Client: What surface of the target does this antibody Fv cover? The target is a DUF2789 domain-containing protein from Pseudomonadota.

Target sequence: METQFHTMENLFLQLGLKNDAYAIRRFIEIHRLQDDENIEDALFWSPNQAAFLRECLTADSDWAEVVDQLSAQLRV

Starting design: VH: QVQLVQSGAEVKKPGSSVKVSCKASGYTFSDYYIHWVRQAPGQGLEWMGEIFPKDGDTDYNQRFKGRVTITADESTSTAYMELSSLRSEDTAVYYCARGAKSVHYLFDIWGQGTLVTVSS VL: DIVMTQTPLSLSVTPGQPASISCRSSQSLVTLFGITFLHWYLQKPGQSPQLLIYEVSDRASGVPDRFSGSGSGTDFTLKISRVEAEDVGVYYCMQATRSPPTFGQGTKLEIK

Folding the sequences together gives this model.
Amino acid sequence: METQFHTMENLFLQLGLKNDAYAIRRFIEIHRLQDDENIEDALFWSPNQAAFLRECLTADSDWAEVVDQLSAQLRV
Amino acid sequence: QVQLVQSGAEVKKPGSSVKVSCKASGYTFSDYYIHWVRQAPGQGLEWMGEIFPKDGDTDYNQRFKGRVTITADESTSTAYMELSSLRSEDTAVYYCARGAKSVHYLFDIWGQGTLVTVSS
Amino acid sequence: DIVMTQTPLSLSVTPGQPASISCRSSQSLVTLFGITFLHWYLQKPGQSPQLLIYEVSDRASGVPDRFSGSGSGTDFTLKISRVEAEDVGVYYCMQATRSPPTFGQGTKLEIK
Repeated sequence: METQFHTMENLFLQLGLKNDAYAIRRFIEIHRLQDDENIEDALFWSPNQAAFLRECLTADSDWAEVVDQLSAQLRV
Repeated sequence: QVQLVQSGAEVKKPGSSVKVSCKASGYTFSDYYIHWVRQAPGQGLEWMGEIFPKDGDTDYNQRFKGRVTITADESTSTAYMELSSLRSEDTAVYYCARGAKSVHYLFDIWGQGTLVTVSS
Repeated sequence: DIVMTQTPLSLSVTPGQPASISCRSSQSLVTLFGITFLHWYLQKPGQSPQLLIYEVSDRASGVPDRFSGSGSGTDFTLKISRVEAEDVGVYYCMQATRSPPTFGQGTKLEIK
């Protein structure tokens, strides 16, 4: 059994966010994406956070899956 | 405009408690962490703990374990920090600060500070 | 806790001259993808701290471009290209990579 490295908790850690399950839920609750808005373009990120998310989405398929999960949750 | 306004200076005896208030205005209080940071005279800054006002969840610096309690009242947009079992070493200016929404330990707005003097 | 060490603890600078403040962490502040949560605050005399530089090198809103930050790993630097009278105060670096966030001991900048 493989320990998952590409997790939502580790993504939040890399973004400089508090990364326990409750903190992730809080973040999702107070941040929303419009249907036509890409997550990496959201104005609540710092420039470095946005650049990191773009790199995840273009260069690393395993991180891209986690970022896509977050994107979907921010749209609900 | 966004601001944090703290309660006035306090003089306390060793062994007592102090409760400092921090009233927020100009933004949605419940959406941002509030942090508490202290500064002893002539010394640097020390993070004490945090609260998320919407659900009341807290996290504390281990150095203050058991002595600090942070609370928030959404209805008045006010956070509180209570420090118990005061010692002379607790003489300091106590600041509240708002954490940035997307970078957790980035303190973008600070209160004016509250001087707490602990003396016998 | 990560210990943040600033040098020098005090600077006296002639107006118009450059200033440089060093900040060193006891552990690397690198994340997997290179975002470093190292911030600088300025506390002017009689005031509360204010955010100056975030994430090593990004200036906060309203901060003049004579302020710059750089560094990586354990070694970070704040530079002021031309010191002005309003720059007096105490400069703090802070790491925000691990809980608890921790500050350097501060560097007092004075005009000579």

Consultant: It covers several helices and their connecting loops. Numbering is sequential along each chain; H: and L: mark the binder's heavy and light chains, and unprefixed residues are the target's. The heavy chain meets K18 and R26 with acidic and aromatic side chains, and its CDR-H3 reaches G16, I30, H31, F44 and Q49. CDR-L1 covers the nonpolar L15, F52 and W63, while CDR-L2 hydrogen-bonds to S46 and N48. All structures and outcomes here come from computation, not from measurement.

Client: What happens with H:Y33→D and L:E55→Y?

Consultant: This mutant comes out far behind the start in the prediction. H:Y33 originally rests against K18 and hydrogen-bonds to R26, while L:E55 hydrogen-bonds to S46 and N48. The mutant has no reliable modelled placement, so its contacts are unknown. Disturbing either site could be responsible.

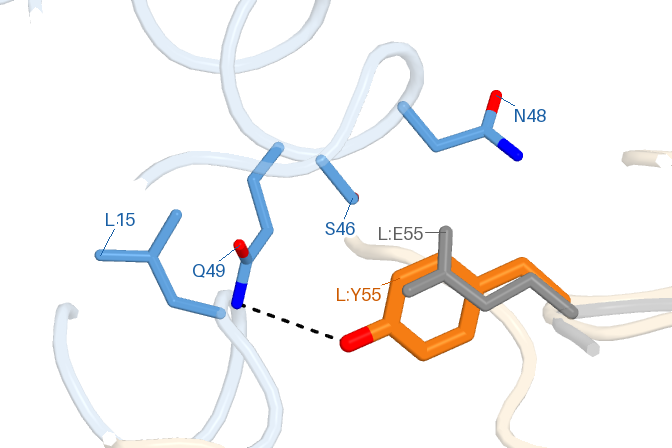
L:E55→Y is shown near S46 and N48, with the old side chain gray, the new one orange and target residues blue. In every panel, a dashed line is a polar contact in that particular model; some don't hold up in repeat predictions, and the text doesn't count them.

Client: And L:I35→L, in CDR-L1?

Consultant: That replacement is computed to be favorable, and the mutant becomes the working design. Leucine lies against N48 and F52, as isoleucine does. Elsewhere, H:D59 gains a salt bridge with K18, L:L32 reaches W63, and L:F33 reaches the target's E55. Moving the side-chain branch away from the backbone may let the interface settle more closely.

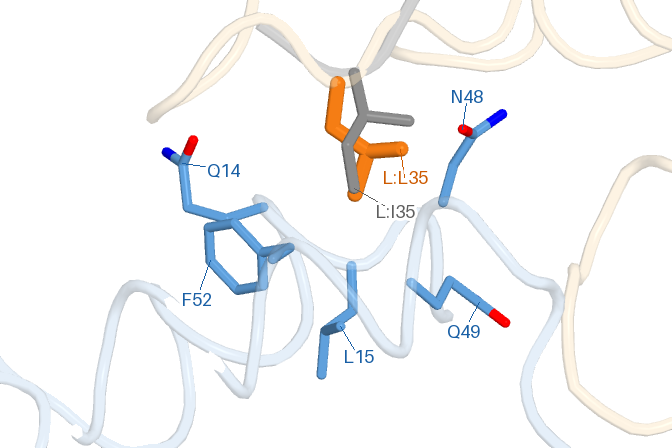
L:I35→L sits beside L15, N48 and F52.

Client: How about L:F33→L with L:E55→T?

Consultant: The pair is computed to be strongly unfavorable. In the working design, the L:F33 ring covers the target's F52, E55 and C56. Leucine offers less surface, and threonine may be too short to reach S46 and N48. Both explanations are tentative, because the mutant's position on the target is uncertain.

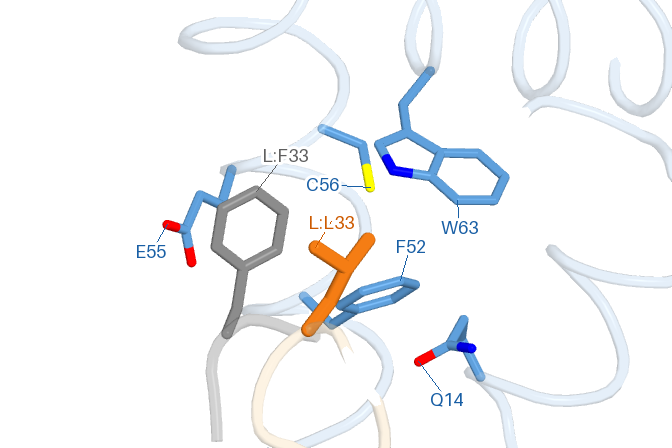
L:F33→L appears with the target's F52, E55, C56 and W63.

Client: What does H:S102→A do in CDR-H3?

Consultant: It comes out about level in the prediction, so serine stays. The serine hydroxyl hydrogen-bonds to Q49 and the backbone of F44. Alanine loses those bonds but keeps its own backbone bond to Q49 and nestles against F44 and W45. Elsewhere, L:L35 gains L15 and the H:D59 salt bridge disappears. The hydroxyl seems dispensable, perhaps because packing compensates.

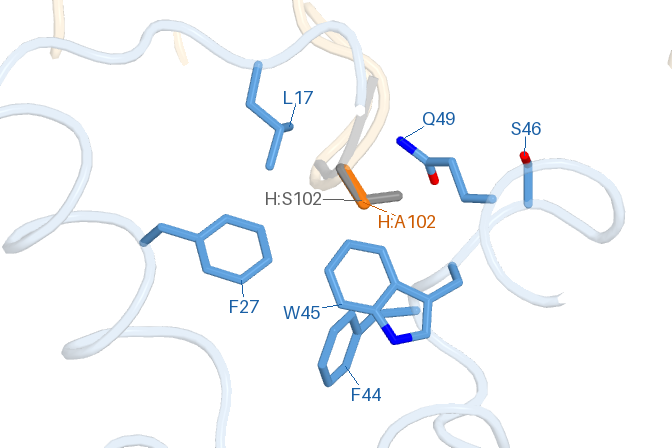
H:S102→A is drawn among F44, W45 and Q49.

Client: What about H:E50→Q and L:Y54→W?

Consultant: Together they come out far behind in the prediction. H:E50, in CDR-H2, forms a salt bridge with K18, which neutral glutamine only grazes. The framework residue L:Y54 skims S46 and P47, and tryptophan makes fuller contact with S46. However, the H:D59 salt bridge and the H:S102 side-chain bond to Q49 also go. Lost charge pairing at K18 is a plausible cause, though the larger ring may contribute.

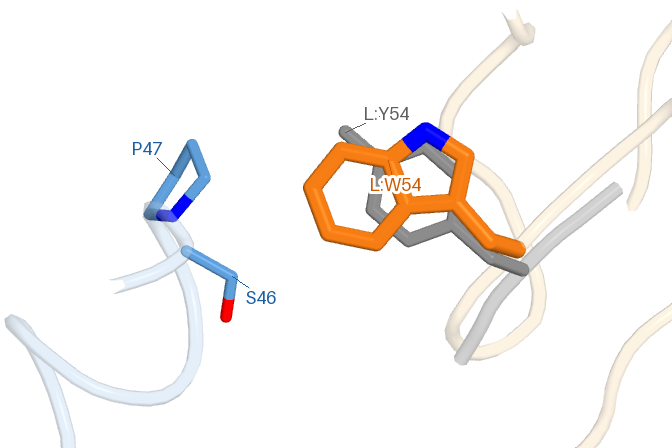
L:Y54→W lies next to S46 and P47.

Client: And H:K54→I, in CDR-H2?

Consultant: The computed effect is neutral, and it is not carried forward. Lysine only brushes I30, and isoleucine makes no lasting contact. H:D57 also comes near the like-charged D20. This position appears to contribute little.

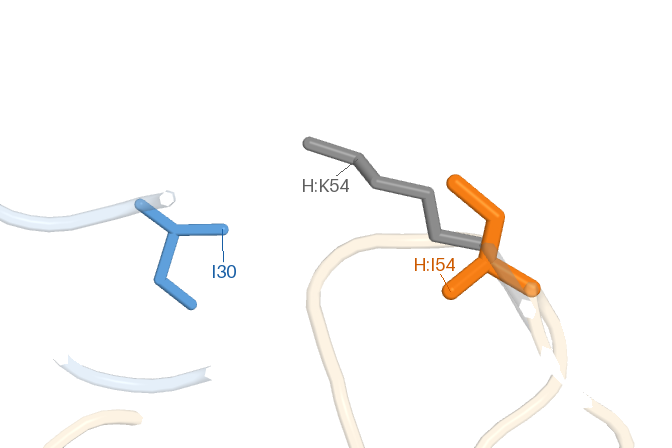
H:K54→I is shown with I30.

Client: How does H:D57→Q fare with H:S102→V?

Consultant: The mutant is roughly even with the working design in the prediction, and neither replacement is kept. Glutamine gives up the H:D57 salt bridge and scarcely reaches R26. Valine retains the backbone bond to Q49 and fits against F27, H31 and F44, while L:L35 gains L15. New packing might offset the lost charge pair, or both changes might matter little.

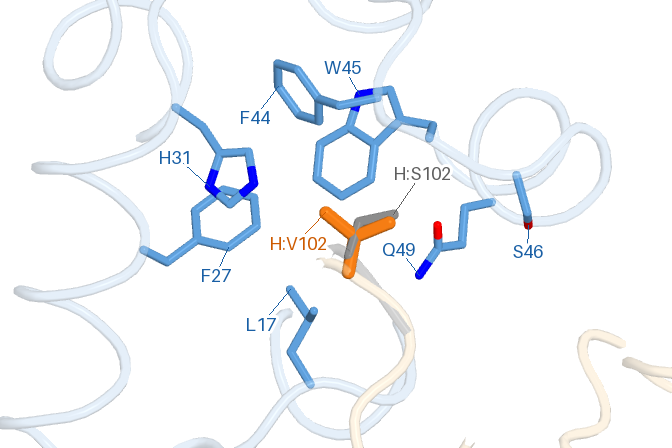
H:S102→V appears among F27, H31, F44 and Q49.

Client: What happens with H:D59→W?

Consultant: It is computed to be unfavorable. This CDR-H2 aspartate pairs with K18, whereas tryptophan leans on K18 and R26 without offering a charge. Packing is also lost between H:D55 and R26, L:L32 and Q14, and L:F33 and the target's E55. The bulky ring may unsettle the wider fit.

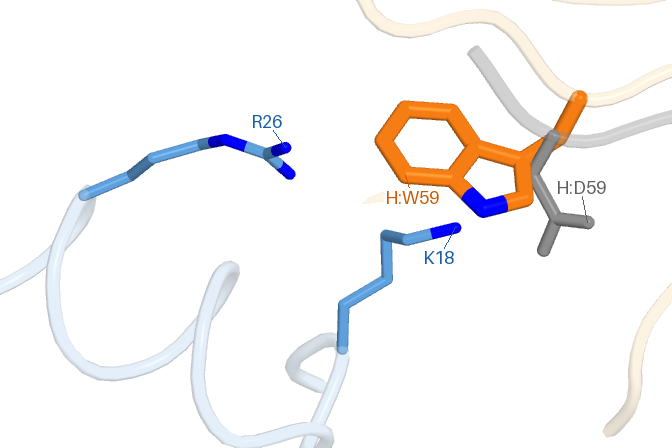
H:D59→W is drawn with K18 and R26.

Client: And L:F37→H together with L:E55→Y?

Consultant: That mutant comes out far behind in the prediction. L:F37, in CDR-L1, normally covers L15 and G16. Histidine is smaller and more polar, while tyrosine removes the carboxylate serving S46 and N48. No dependable complex emerges, and the two effects cannot be separated.

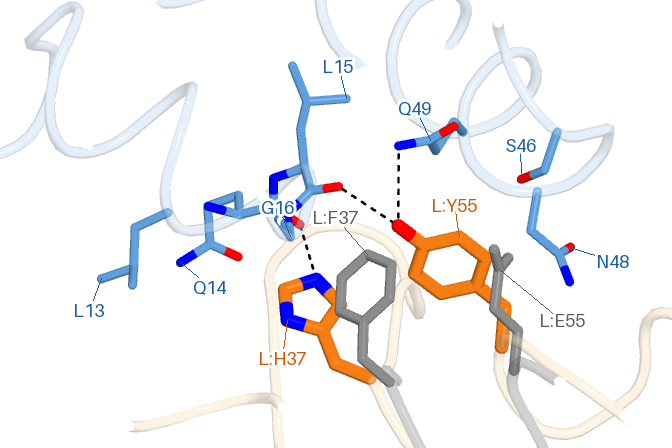
L:F37→H and L:E55→Y are shown near L15, G16, S46 and N48.

Client: What about H:D31→I with L:E55→A?

Consultant: These are computed to be strongly unfavorable together. In CDR-H1, isoleucine contacts I30 just as aspartate does. Alanine loses the hydrogen bonds to S46 and N48, leaving only a glancing contact with N48. L:T31 and L:F37 gain contacts with Q14, but H:S102 loses a bond to Q49, and CDR-L1 loses packing with W63 and the target's E55. Every mutant replacing L:E55 falls far behind, which suggests it matters, although each carries a second replacement.

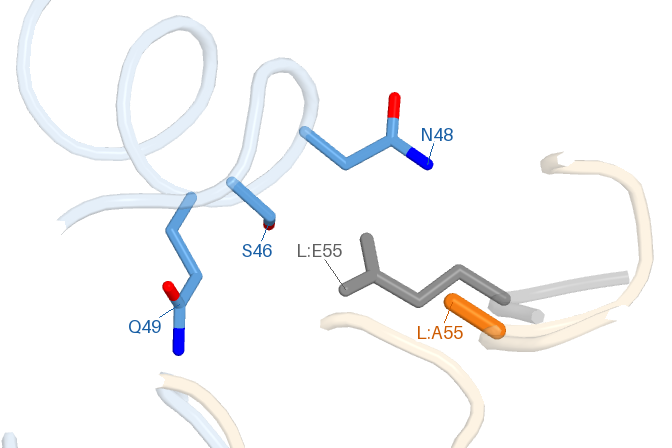
L:E55→A sits beside S46, N48 and Q49.

Client: What does L:F37→R do alone?

Consultant: In the prediction it comes out behind by a wide margin. The ring over L15 and G16 gives way to a long, charged side chain, and the binder can no longer be placed with confidence. This patch probably offers too little to repay burying a charge.

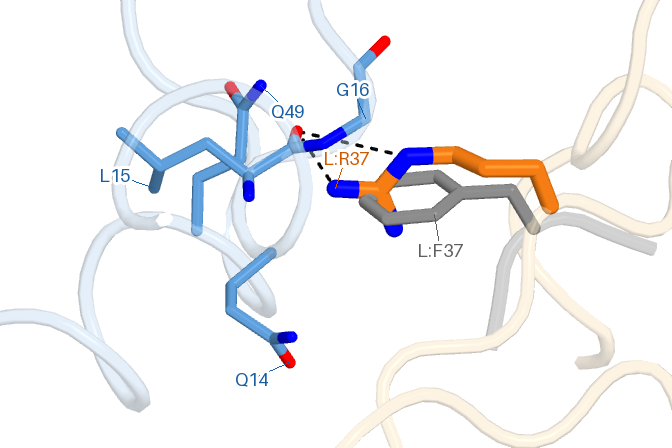
L:F37→R appears with Q14, L15, G16 and Q49.

Client: And H:S102→L?

Consultant: Leucine comes out behind in the prediction. Like alanine, it loses the hydroxyl bonds, contacts F44 and W45, and keeps the backbone bond to Q49. Both mutants also lose the H:D59 salt bridge, so that alone cannot explain the difference. Here H:K101 additionally loses I30, hinting that leucine is large enough to displace the loop.

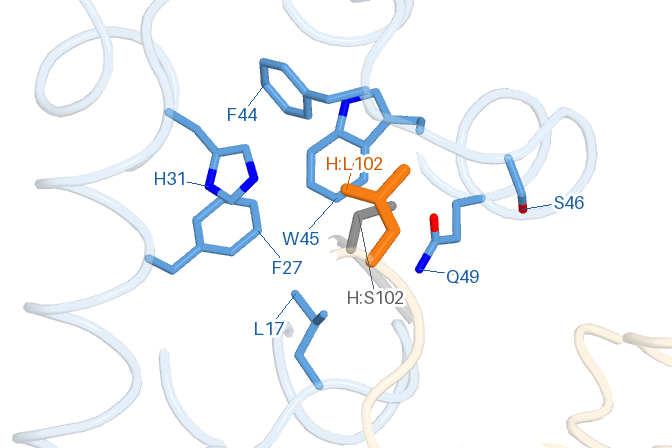
H:S102→L is drawn among F27, F44, W45 and Q49.

Client: How do H:K101→M and L:A96→G fare?

Consultant: The pair is computed to be favorable, and both enter the working design. Methionine lies along I30 and H31 as lysine does, but without the charge, which may suit that surface. Neither alanine nor glycine at the CDR-L3 position holds a target contact. L:T31 gains a hydrogen bond to the Q14 backbone and L:L35 gains L15, although H:D57 approaches D20. Either replacement could account for the gain.

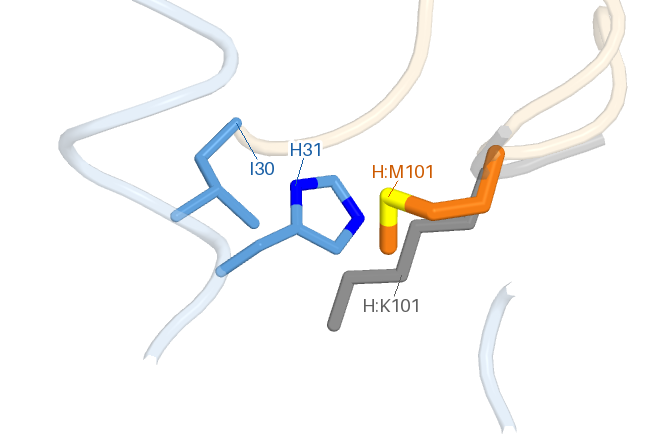
H:K101→M lies beside I30 and H31.

Client: What about H:D31→Y with L:L35→I?

Consultant: This mutant comes out far behind the new working design in the prediction. Tyrosine keeps the I30 contact. Isoleucine keeps N48, Q49 and F52 but loses L15; nearby, L:T31 loses its bond to Q14 and L:L32 loses F52. That agrees with the earlier preference for leucine, though tyrosine may share the responsibility.

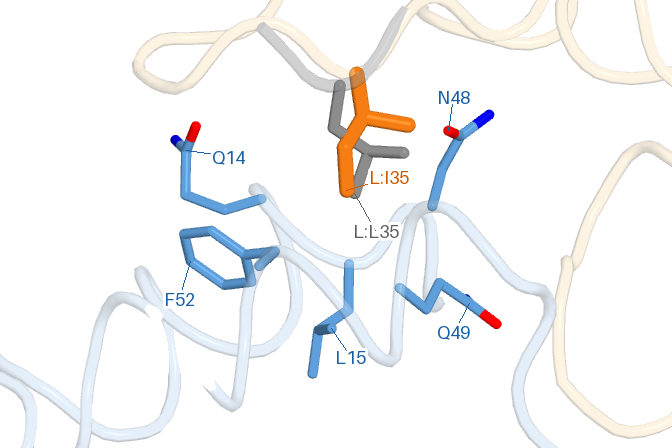
L:L35→I is shown with L15, N48, Q49 and F52.

Client: And H:Y33→Q with H:K54→T?

Consultant: They are computed to be unfavorable. Neither new side chain keeps hold of the target, so the tyrosine's contacts with K18 and R26 vanish, along with the lysine's faint touch on I30. H:S102 gains W45, but H:E50 loses its salt bridge, H:D57 its packing with R26, and H:M101 its contact with I30. Since H:K54 tolerates isoleucine, the missing tyrosine is the likelier cause.

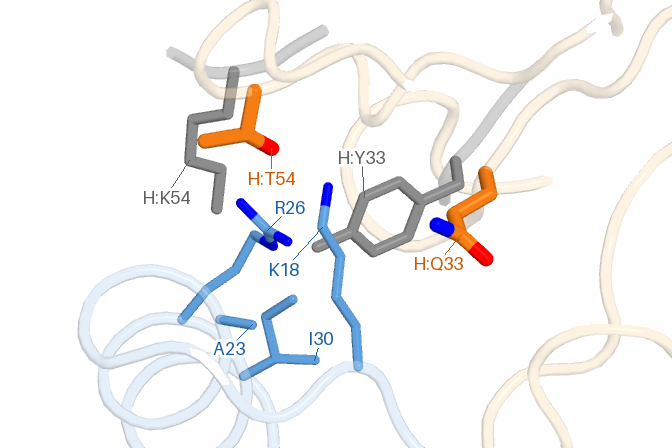
H:Y33→Q and H:K54→T appear near K18, R26 and I30.

Client: What happens with H:V103→S and L:L35→V?

Consultant: The prediction puts this mutant far behind. H:V103, in CDR-H3, lightly touches G16, L17 and Q49, while L:L35 spans L15, N48, Q49 and F52. Both replacements remove nonpolar surface, which might loosen the fit, but the modelled complex is too uncertain to show how.

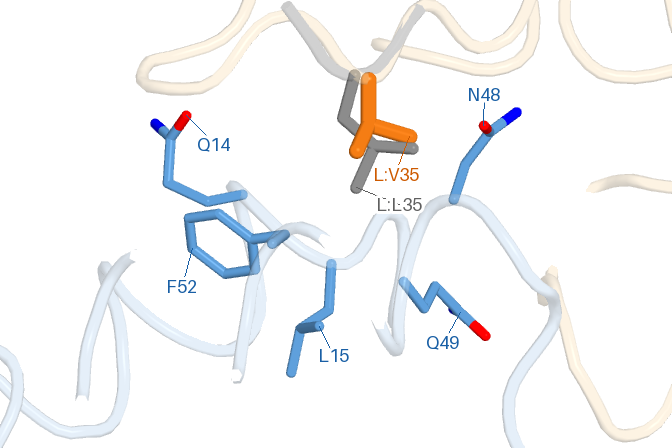
L:L35→V is drawn with L15, N48, Q49 and F52.

Client: How about L:T31→R with L:S99→Y?

Consultant: This pair comes out ahead in the prediction and joins the working design. Arginine gives up threonine's hydrogen bond to the Q14 backbone, but extends along both L13 and Q14. In CDR-L3, neither serine nor tyrosine makes a persistent target contact. H:D57 is also no longer close to D20. Broader packing or reduced repulsion may help, but neither replacement can be credited separately.

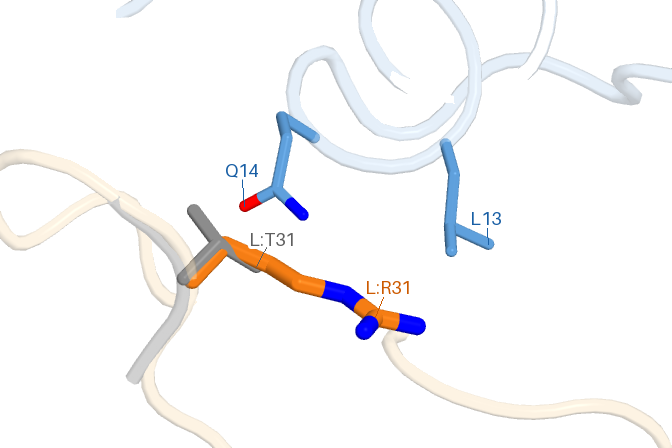
L:T31→R sits next to L13 and Q14.

Client: Which design is best overall?

Consultant: The one carrying H:K101→M, L:T31→R, L:I35→L, L:A96→G and L:S99→Y. It comes out far ahead of the start in the prediction, with a confidently modelled interface.

Final design: VH: QVQLVQSGAEVKKPGSSVKVSCKASGYTFSDYYIHWVRQAPGQGLEWMGEIFPKDGDTDYNQRFKGRVTITADESTSTAYMELSSLRSEDTAVYYCARGAMSVHYLFDIWGQGTLVTVSS VL: DIVMTQTPLSLSVTPGQPASISCRSSQSLVRLFGLTFLHWYLQKPGQSPQLLIYEVSDRASGVPDRFSGSGSGTDFTLKISRVEAEDVGVYYCMQGTRYPPTFGQGTKLEIK

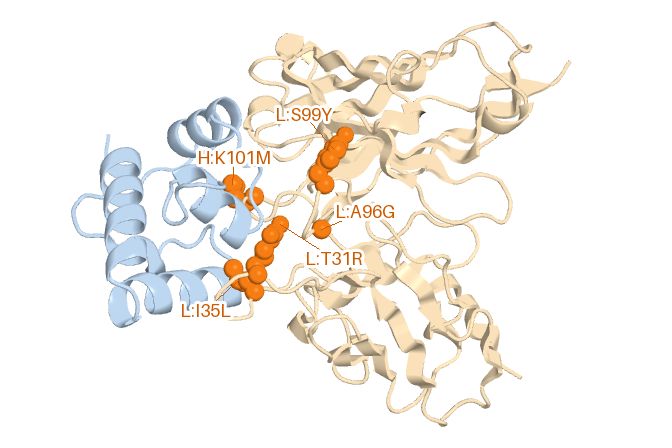
The final complex shows the target in pale blue, the binder in pale orange and side chains that differ from the start as orange spheres.

Client: So what does this target want from a binder?

Consultant: The predictions favor a nonpolar CDR-L1 face over L15, G16, F52 and W63, supplied by L:L32, L:F33, L:L35 and L:F37. Single replacements give the clearest evidence: leucine over isoleucine at L:35, and phenylalanine far over arginine at L:37. Beside that patch, they favor keeping L:E55 as a hydrogen-bond partner for S46 and N48, though that rests on paired replacements.

On the heavy chain, they favor the acids H:E50 and H:D59 at K18, with the aromatic H:Y33 touching both K18 and R26. H:D55 and H:D57 pair with R26, although H:D57 appears more negotiable. H:102 suits a small side chain that keeps the backbone bond to Q49. H:M101 and L:R31 are favored in company with L:G96 and L:Y99, respectively.

The predictions argue against bulk at H:59 or H:102, charge at L:37, and stripping away the partners of K18, S46 or N48.